Mutating an antibody Fv against a DUF4156 domain-containing protein

The starting design is an antibody Fv that the model cannot place with any certainty on its target, a DUF4156 domain-containing protein from Phycisphaerae. All the complexes here are computed, so every binding outcome is a prediction rather than a measurement.

Target: MRSFLAACTLAALSSCANPFLENYSGTRFPATEQAVILMEAPQDQSPIGRSAFIATQVLGDDEAIAAAQEVGANAVVWSKSYLNSTTDLTTRVQPVTSNTTTTIVGDVNAQVTTTQTDYQYIPETRTNHWWEYKAAFYRMPK

Starting design: VH: QVQLVQSGAEVKKPGSSVKVSCKASGGSFSNYSIHWVRQAPGQGLEWIGRINPIIGATNYNQKFKGRATITADKSTSTAYMELSSLRSEDTAVYYCARLDFFDDRGLYYWGQGTLVTVSS VL: QIQLTQSPSSLSASVGDRVTITCSASSSVWDIYWYQQKPGKAPKAWIYYTDKLASGVPSRFSGSGSGTDYTLTISSLQPEDFATYYCQQEYNLYLTFGGGTKVEIK

HC and LC mark the antibody's heavy and light chains, each numbered sequentially. Every step is made on the running best and compared with it.

The first step changes LC Asn92 to Arg in CDR-L3. Without a reliable starting pose, the asparagine's contacts are unknown. Upon this mutation, the complex is predicted to form more readily, and the variant becomes the running best. The arginine only grazes target Ser81, which is too little to explain the gain.

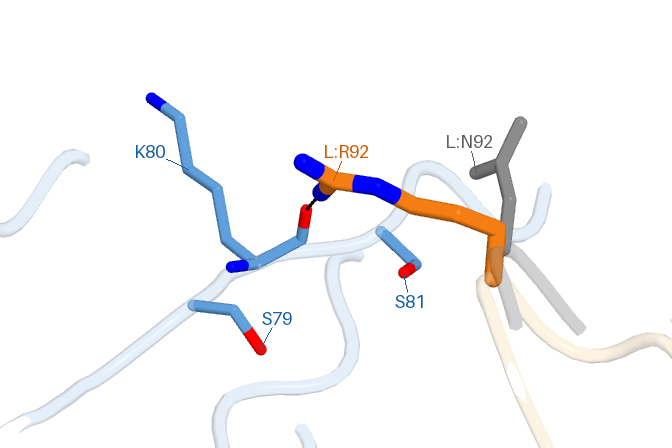
LC Asn92 to Arg, with the old side chain gray, the new one orange, and target Ser79, Lys80 and Ser81 blue. Each close-up shows one of several predicted models, with close polar atoms joined by dashes; the text follows the consensus of the predictions, so the two can differ.

Next, HC Ile54 to Val in CDR-H2 comes with HC Phe101 to Asp in CDR-H3. The isoleucine has no consistent contact, while the phenylalanine lies against target Ala52, Ile54 and Glu132. Relative to the running best, the pair makes the predicted interaction far weaker and is dropped. No reliable pose remains. Aspartate would bring negative charge to a partly hydrophobic patch beside a glutamate, a plausible cause, though the two mutations are not tested separately.

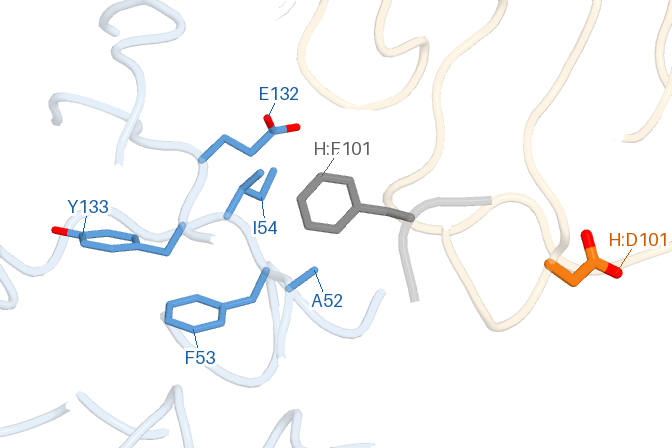
HC Phe101 to Asp, overlaid on the earlier pose, with target Ala52, Phe53, Ile54 and Glu132.

HC Arg50 to Ile replaces a CDR-H2 residue that forms a salt bridge with target Glu132. The computed verdict is a large loss, so the arginine stays. The model can no longer place the antibody, probably because a short hydrocarbon side chain cannot balance the glutamate's charge.

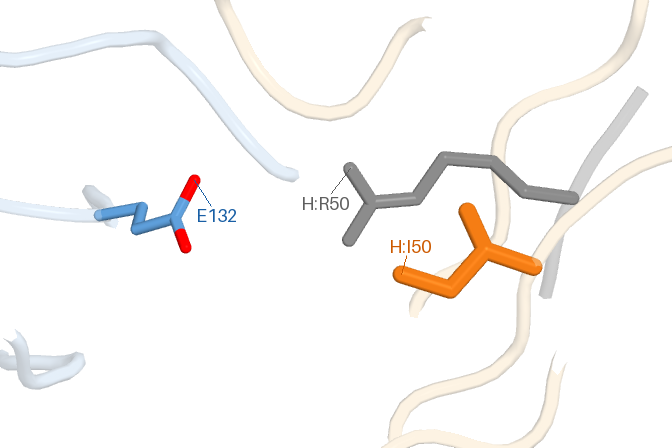
HC Arg50 to Ile, with target Glu132.

The next step combines LC Ser28 to Asp in CDR-L1 with LC Glu90 to Arg in CDR-L3. The serine has no regular partner, while the glutamate forms a salt bridge with target Lys134 and sits near the like charge of target Glu132. The model estimates that the pair greatly diminishes binding, and neither is kept. The pose becomes uncertain. Arginine might suit Glu132, but it would repel Lys134, which may matter more. The added aspartate could also contribute.

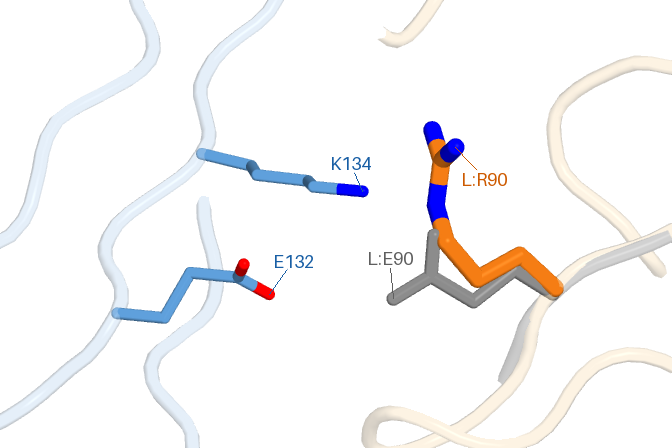
LC Glu90 to Arg, overlaid on the earlier pose, with target Glu132 and Lys134.

LC Leu93 to Phe alters a CDR-L3 side chain nestled against target Ser81, Leu83 and Glu132. With this mutation, the complex is expected to form far less readily, so leucine is retained. The variant has no dependable pose. Both residues are hydrophobic, which suggests a problem of shape: a larger, rigid ring may not fit against these strand residues.

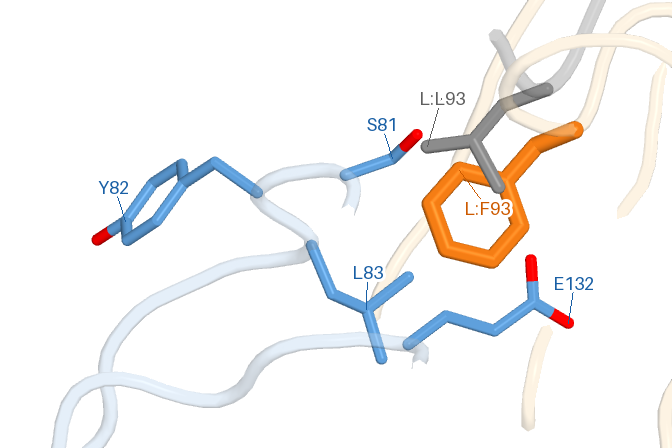
LC Leu93 to Phe, with target Ser81, Tyr82, Leu83 and Glu132.

LC Glu90 to Gly and LC Arg92 to Phe then change two CDR-L3 residues, the first paired with target Lys134 and the second just brushing target Ser81. Against the running best, the modelled interaction is much weaker, and both are discarded. New contacts cannot be assigned. Losing the bridge to Lys134 would fit both replacements of LC Glu90, although each comes with a second mutation, and glycine may also loosen the loop.

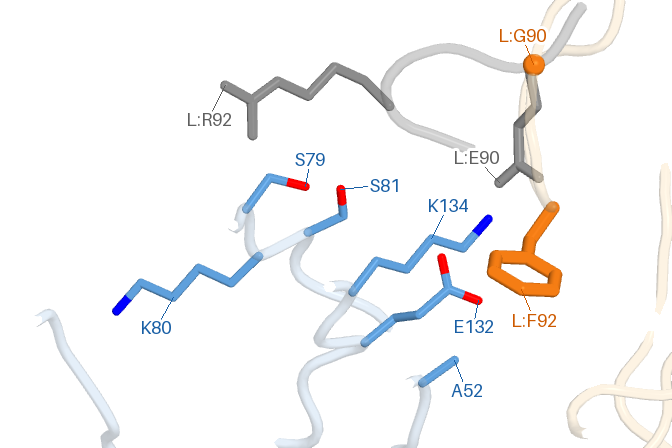
LC Glu90 to Gly and LC Arg92 to Phe, overlaid on the earlier pose, with target Ser81, Glu132 and Lys134.

HC Tyr108 to Asp changes a CDR-H3 residue with no lasting hold on the target. The predicted verdict is about neutral, and the running best is unchanged. The aspartate finds no steady partner either, which probably explains the tolerance. Elsewhere, LC Asp31 gains packing against target Arg50, while LC Ser66 loses its packing against target Gln43.

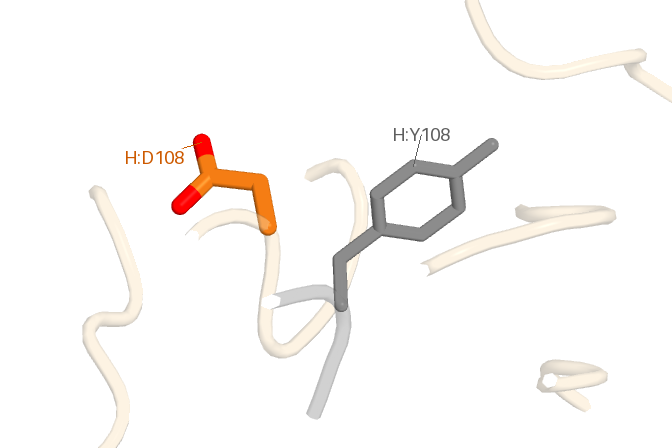
HC Tyr108 to Asp, with no target residue near enough to draw.

In CDR-L2, LC Tyr49 to Asp replaces a ring that rests on target Arg50. The model estimates that this diminishes binding, so tyrosine stays. No clear pose emerges. An acid near arginine sounds attractive, but aspartate may be too short to pair with it, and it gives up the broad aromatic surface that arginine often lies against.

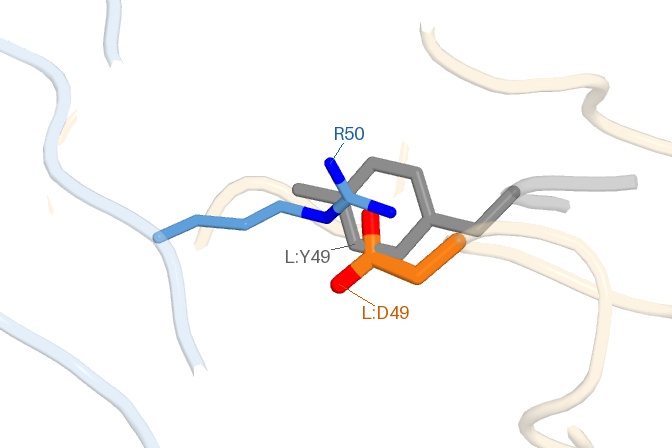
LC Tyr49 to Asp, with target Arg50.

HC Ala57 to Ile arrives together with HC Phe101 to Thr. The CDR-H2 alanine touches target Leu83 and Asn84, and the phenylalanine covers target Ala52, Ile54 and Glu132. Upon these mutations, the complex is predicted to form much less readily, and the pair is set aside. Its placement is unresolved. Isoleucine could crowd a close contact, threonine could leave too little hydrophobic surface, or both.

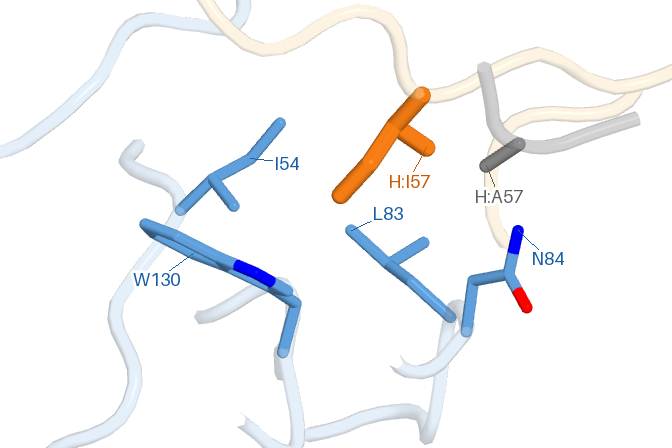
HC Ala57 to Ile, with target Ile54, Leu83, Asn84 and Trp130.

Another step pairs HC Ile54 to Tyr with LC Trp30 to Ala. The isoleucine has no persistent partner, while the CDR-L1 tryptophan spreads over target Val77, Trp78 and Lys134. Compared with the running best, the predicted interaction is far weaker, and neither mutation is kept. The model settles on no clear pose. Shrinking a broad ring to a methyl group likely removes much of the packing, though the added tyrosine could share the blame.

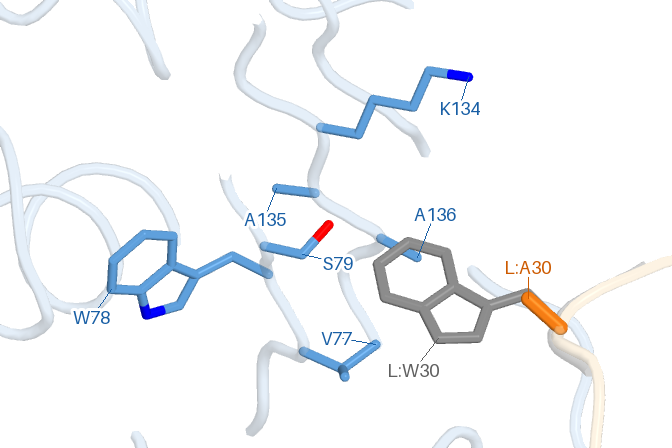
LC Trp30 to Ala, overlaid on the earlier pose, with target Val77, Trp78 and Lys134.

HC Phe101 to Ile and HC Phe102 to Tyr change neighbours in CDR-H3. The first ring contacts target Ala52, Ile54 and Glu132, and the second meets target Asn23 in a helix. The computed verdict is a large gain, and both are carried forward. HC Ile101 now sits against target Phe53 and Ile54. HC Tyr102 keeps the Asn23 contact, reaches those same two residues, and hydrogen bonds to the backbone of target Ile54. The pair seems to fit this hydrophobic strand better while adding a polar anchor, but neither mutation can take the credit alone.

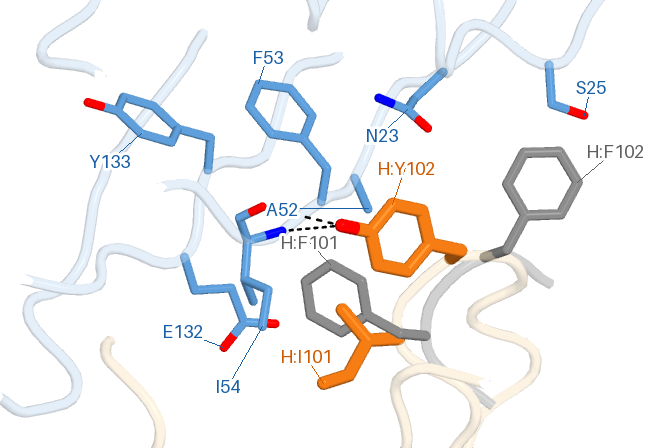
HC Phe101 to Ile and HC Phe102 to Tyr, with target Asn23, Ala52, Phe53, Ile54 and Glu132.

HC Asp104 to Pro replaces a CDR-H3 acid that forms a salt bridge with target Lys134. The model estimates that this boosts binding, and the proline joins the running best. It rests against target Ala52, while HC Ile101 loses its contacts with target Phe53 and Ile54, and HC Tyr102 loses its hydrogen bond. These contacts do not readily explain the gain. Proline may stiffen the loop in a useful shape.

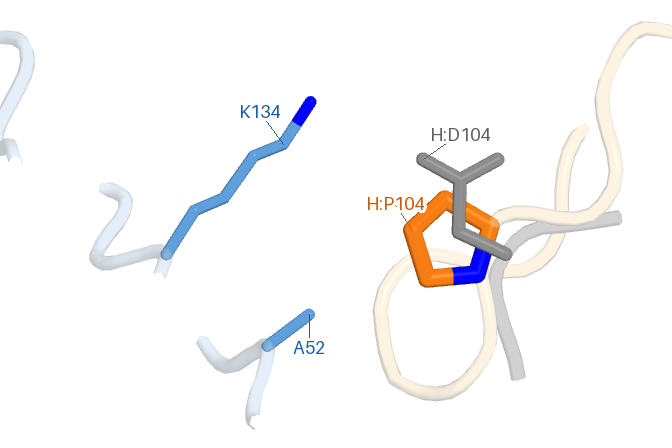
HC Asp104 to Pro, with target Ala52 and Lys134.

LC Asp31 to Ser replaces a CDR-L1 acid that forms a salt bridge with target Arg50. Upon this mutation, the complex is expected to form far less readily, so aspartate stays. The variant cannot be placed reliably, probably because neutral serine leaves the arginine's charge unmatched.

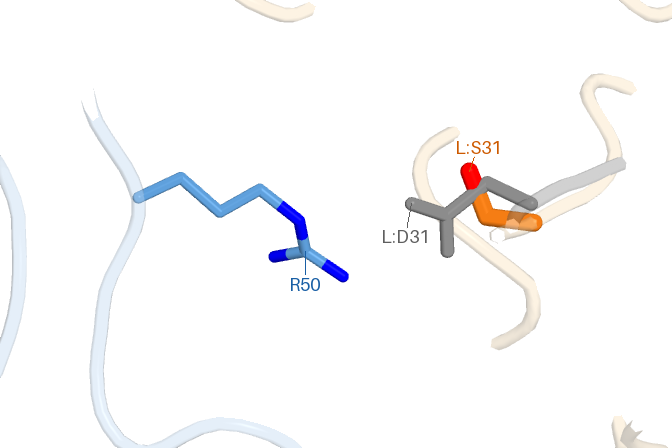
LC Asp31 to Ser, overlaid on the earlier pose, with target Arg50.

HC Asn52 to Ile comes with a repeat of HC Tyr108 to Asp. The CDR-H2 asparagine only skims target Ile54, and the tyrosine has no regular contact. Relative to the running best, the predicted interaction is stronger, and both are kept. HC Ile52 lies against target Leu83, HC Ile101 regains target Ile54, and HC Asp108 again finds no lasting partner. Since the aspartate alone is about neutral in an earlier background, the new hydrophobic contact is the likelier cause, though the isoleucine is not tested by itself.

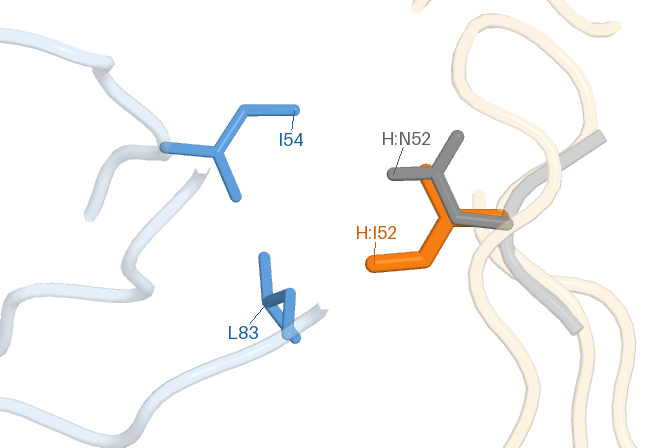
HC Asn52 to Ile, with target Ile54 and Leu83.

That variant is the overall best, predicted to bind far better than the start and with a confidently modelled interface. It carries LC Asn92 to Arg and, on the HC, Asn52 to Ile, Phe101 to Ile, Phe102 to Tyr, Asp104 to Pro and Tyr108 to Asp.

Final design: VH: QVQLVQSGAEVKKPGSSVKVSCKASGGSFSNYSIHWVRQAPGQGLEWIGRIIPIIGATNYNQKFKGRATITADKSTSTAYMELSSLRSEDTAVYYCARLDIYDPRGLDYWGQGTLVTVSS VL: QIQLTQSPSSLSASVGDRVTITCSASSSVWDIYWYQQKPGKAPKAWIYYTDKLASGVPSRFSGSGSGTDYTLTISSLQPEDFATYYCQQEYRLYLTFGGGTKVEIK

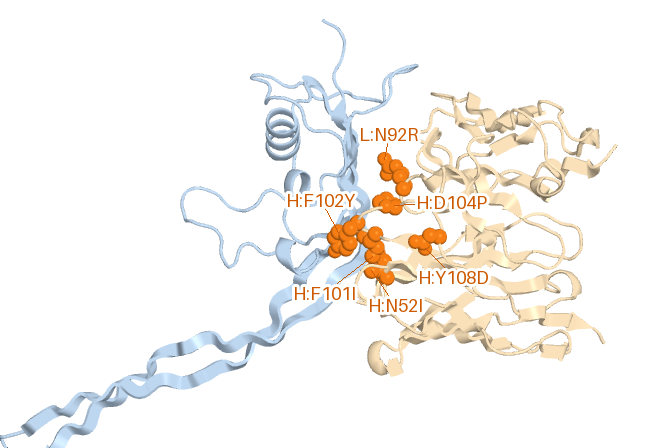
The whole final complex, with the target pale blue, the antibody pale orange, and side chains that differ from the start as orange spheres.

The predictions favor a binder that covers this target's strands with well-fitted, mostly hydrophobic side chains. HC Ile52, Ile55 and Ala57 join LC Leu93 around target Leu83, while HC Ile101, Tyr102 and Pro104 cover target Ala52 through Ile54. A large ring suits LC position 30, over target Val77, Trp78 and Lys134. At a target loop, the framework residue LC Ser66 adds hydrogen bonds to Asp44.

They also favor specific charge partners: an acid at LC 31 and an aromatic ring at LC 49 for target Arg50, and an acid at LC 90 for target Lys134. Arginine is preferred to isoleucine at HC 50, although its bridge to target Glu132 is not among the final contacts, and the acid at HC 104 is dispensable. The predictions argue against removing those other partners or putting a ring at LC 93. Less certainly, because the evidence comes from paired mutations, they disfavor small polar residues at HC 101, extra bulk at HC 57 and a small side chain at LC 30.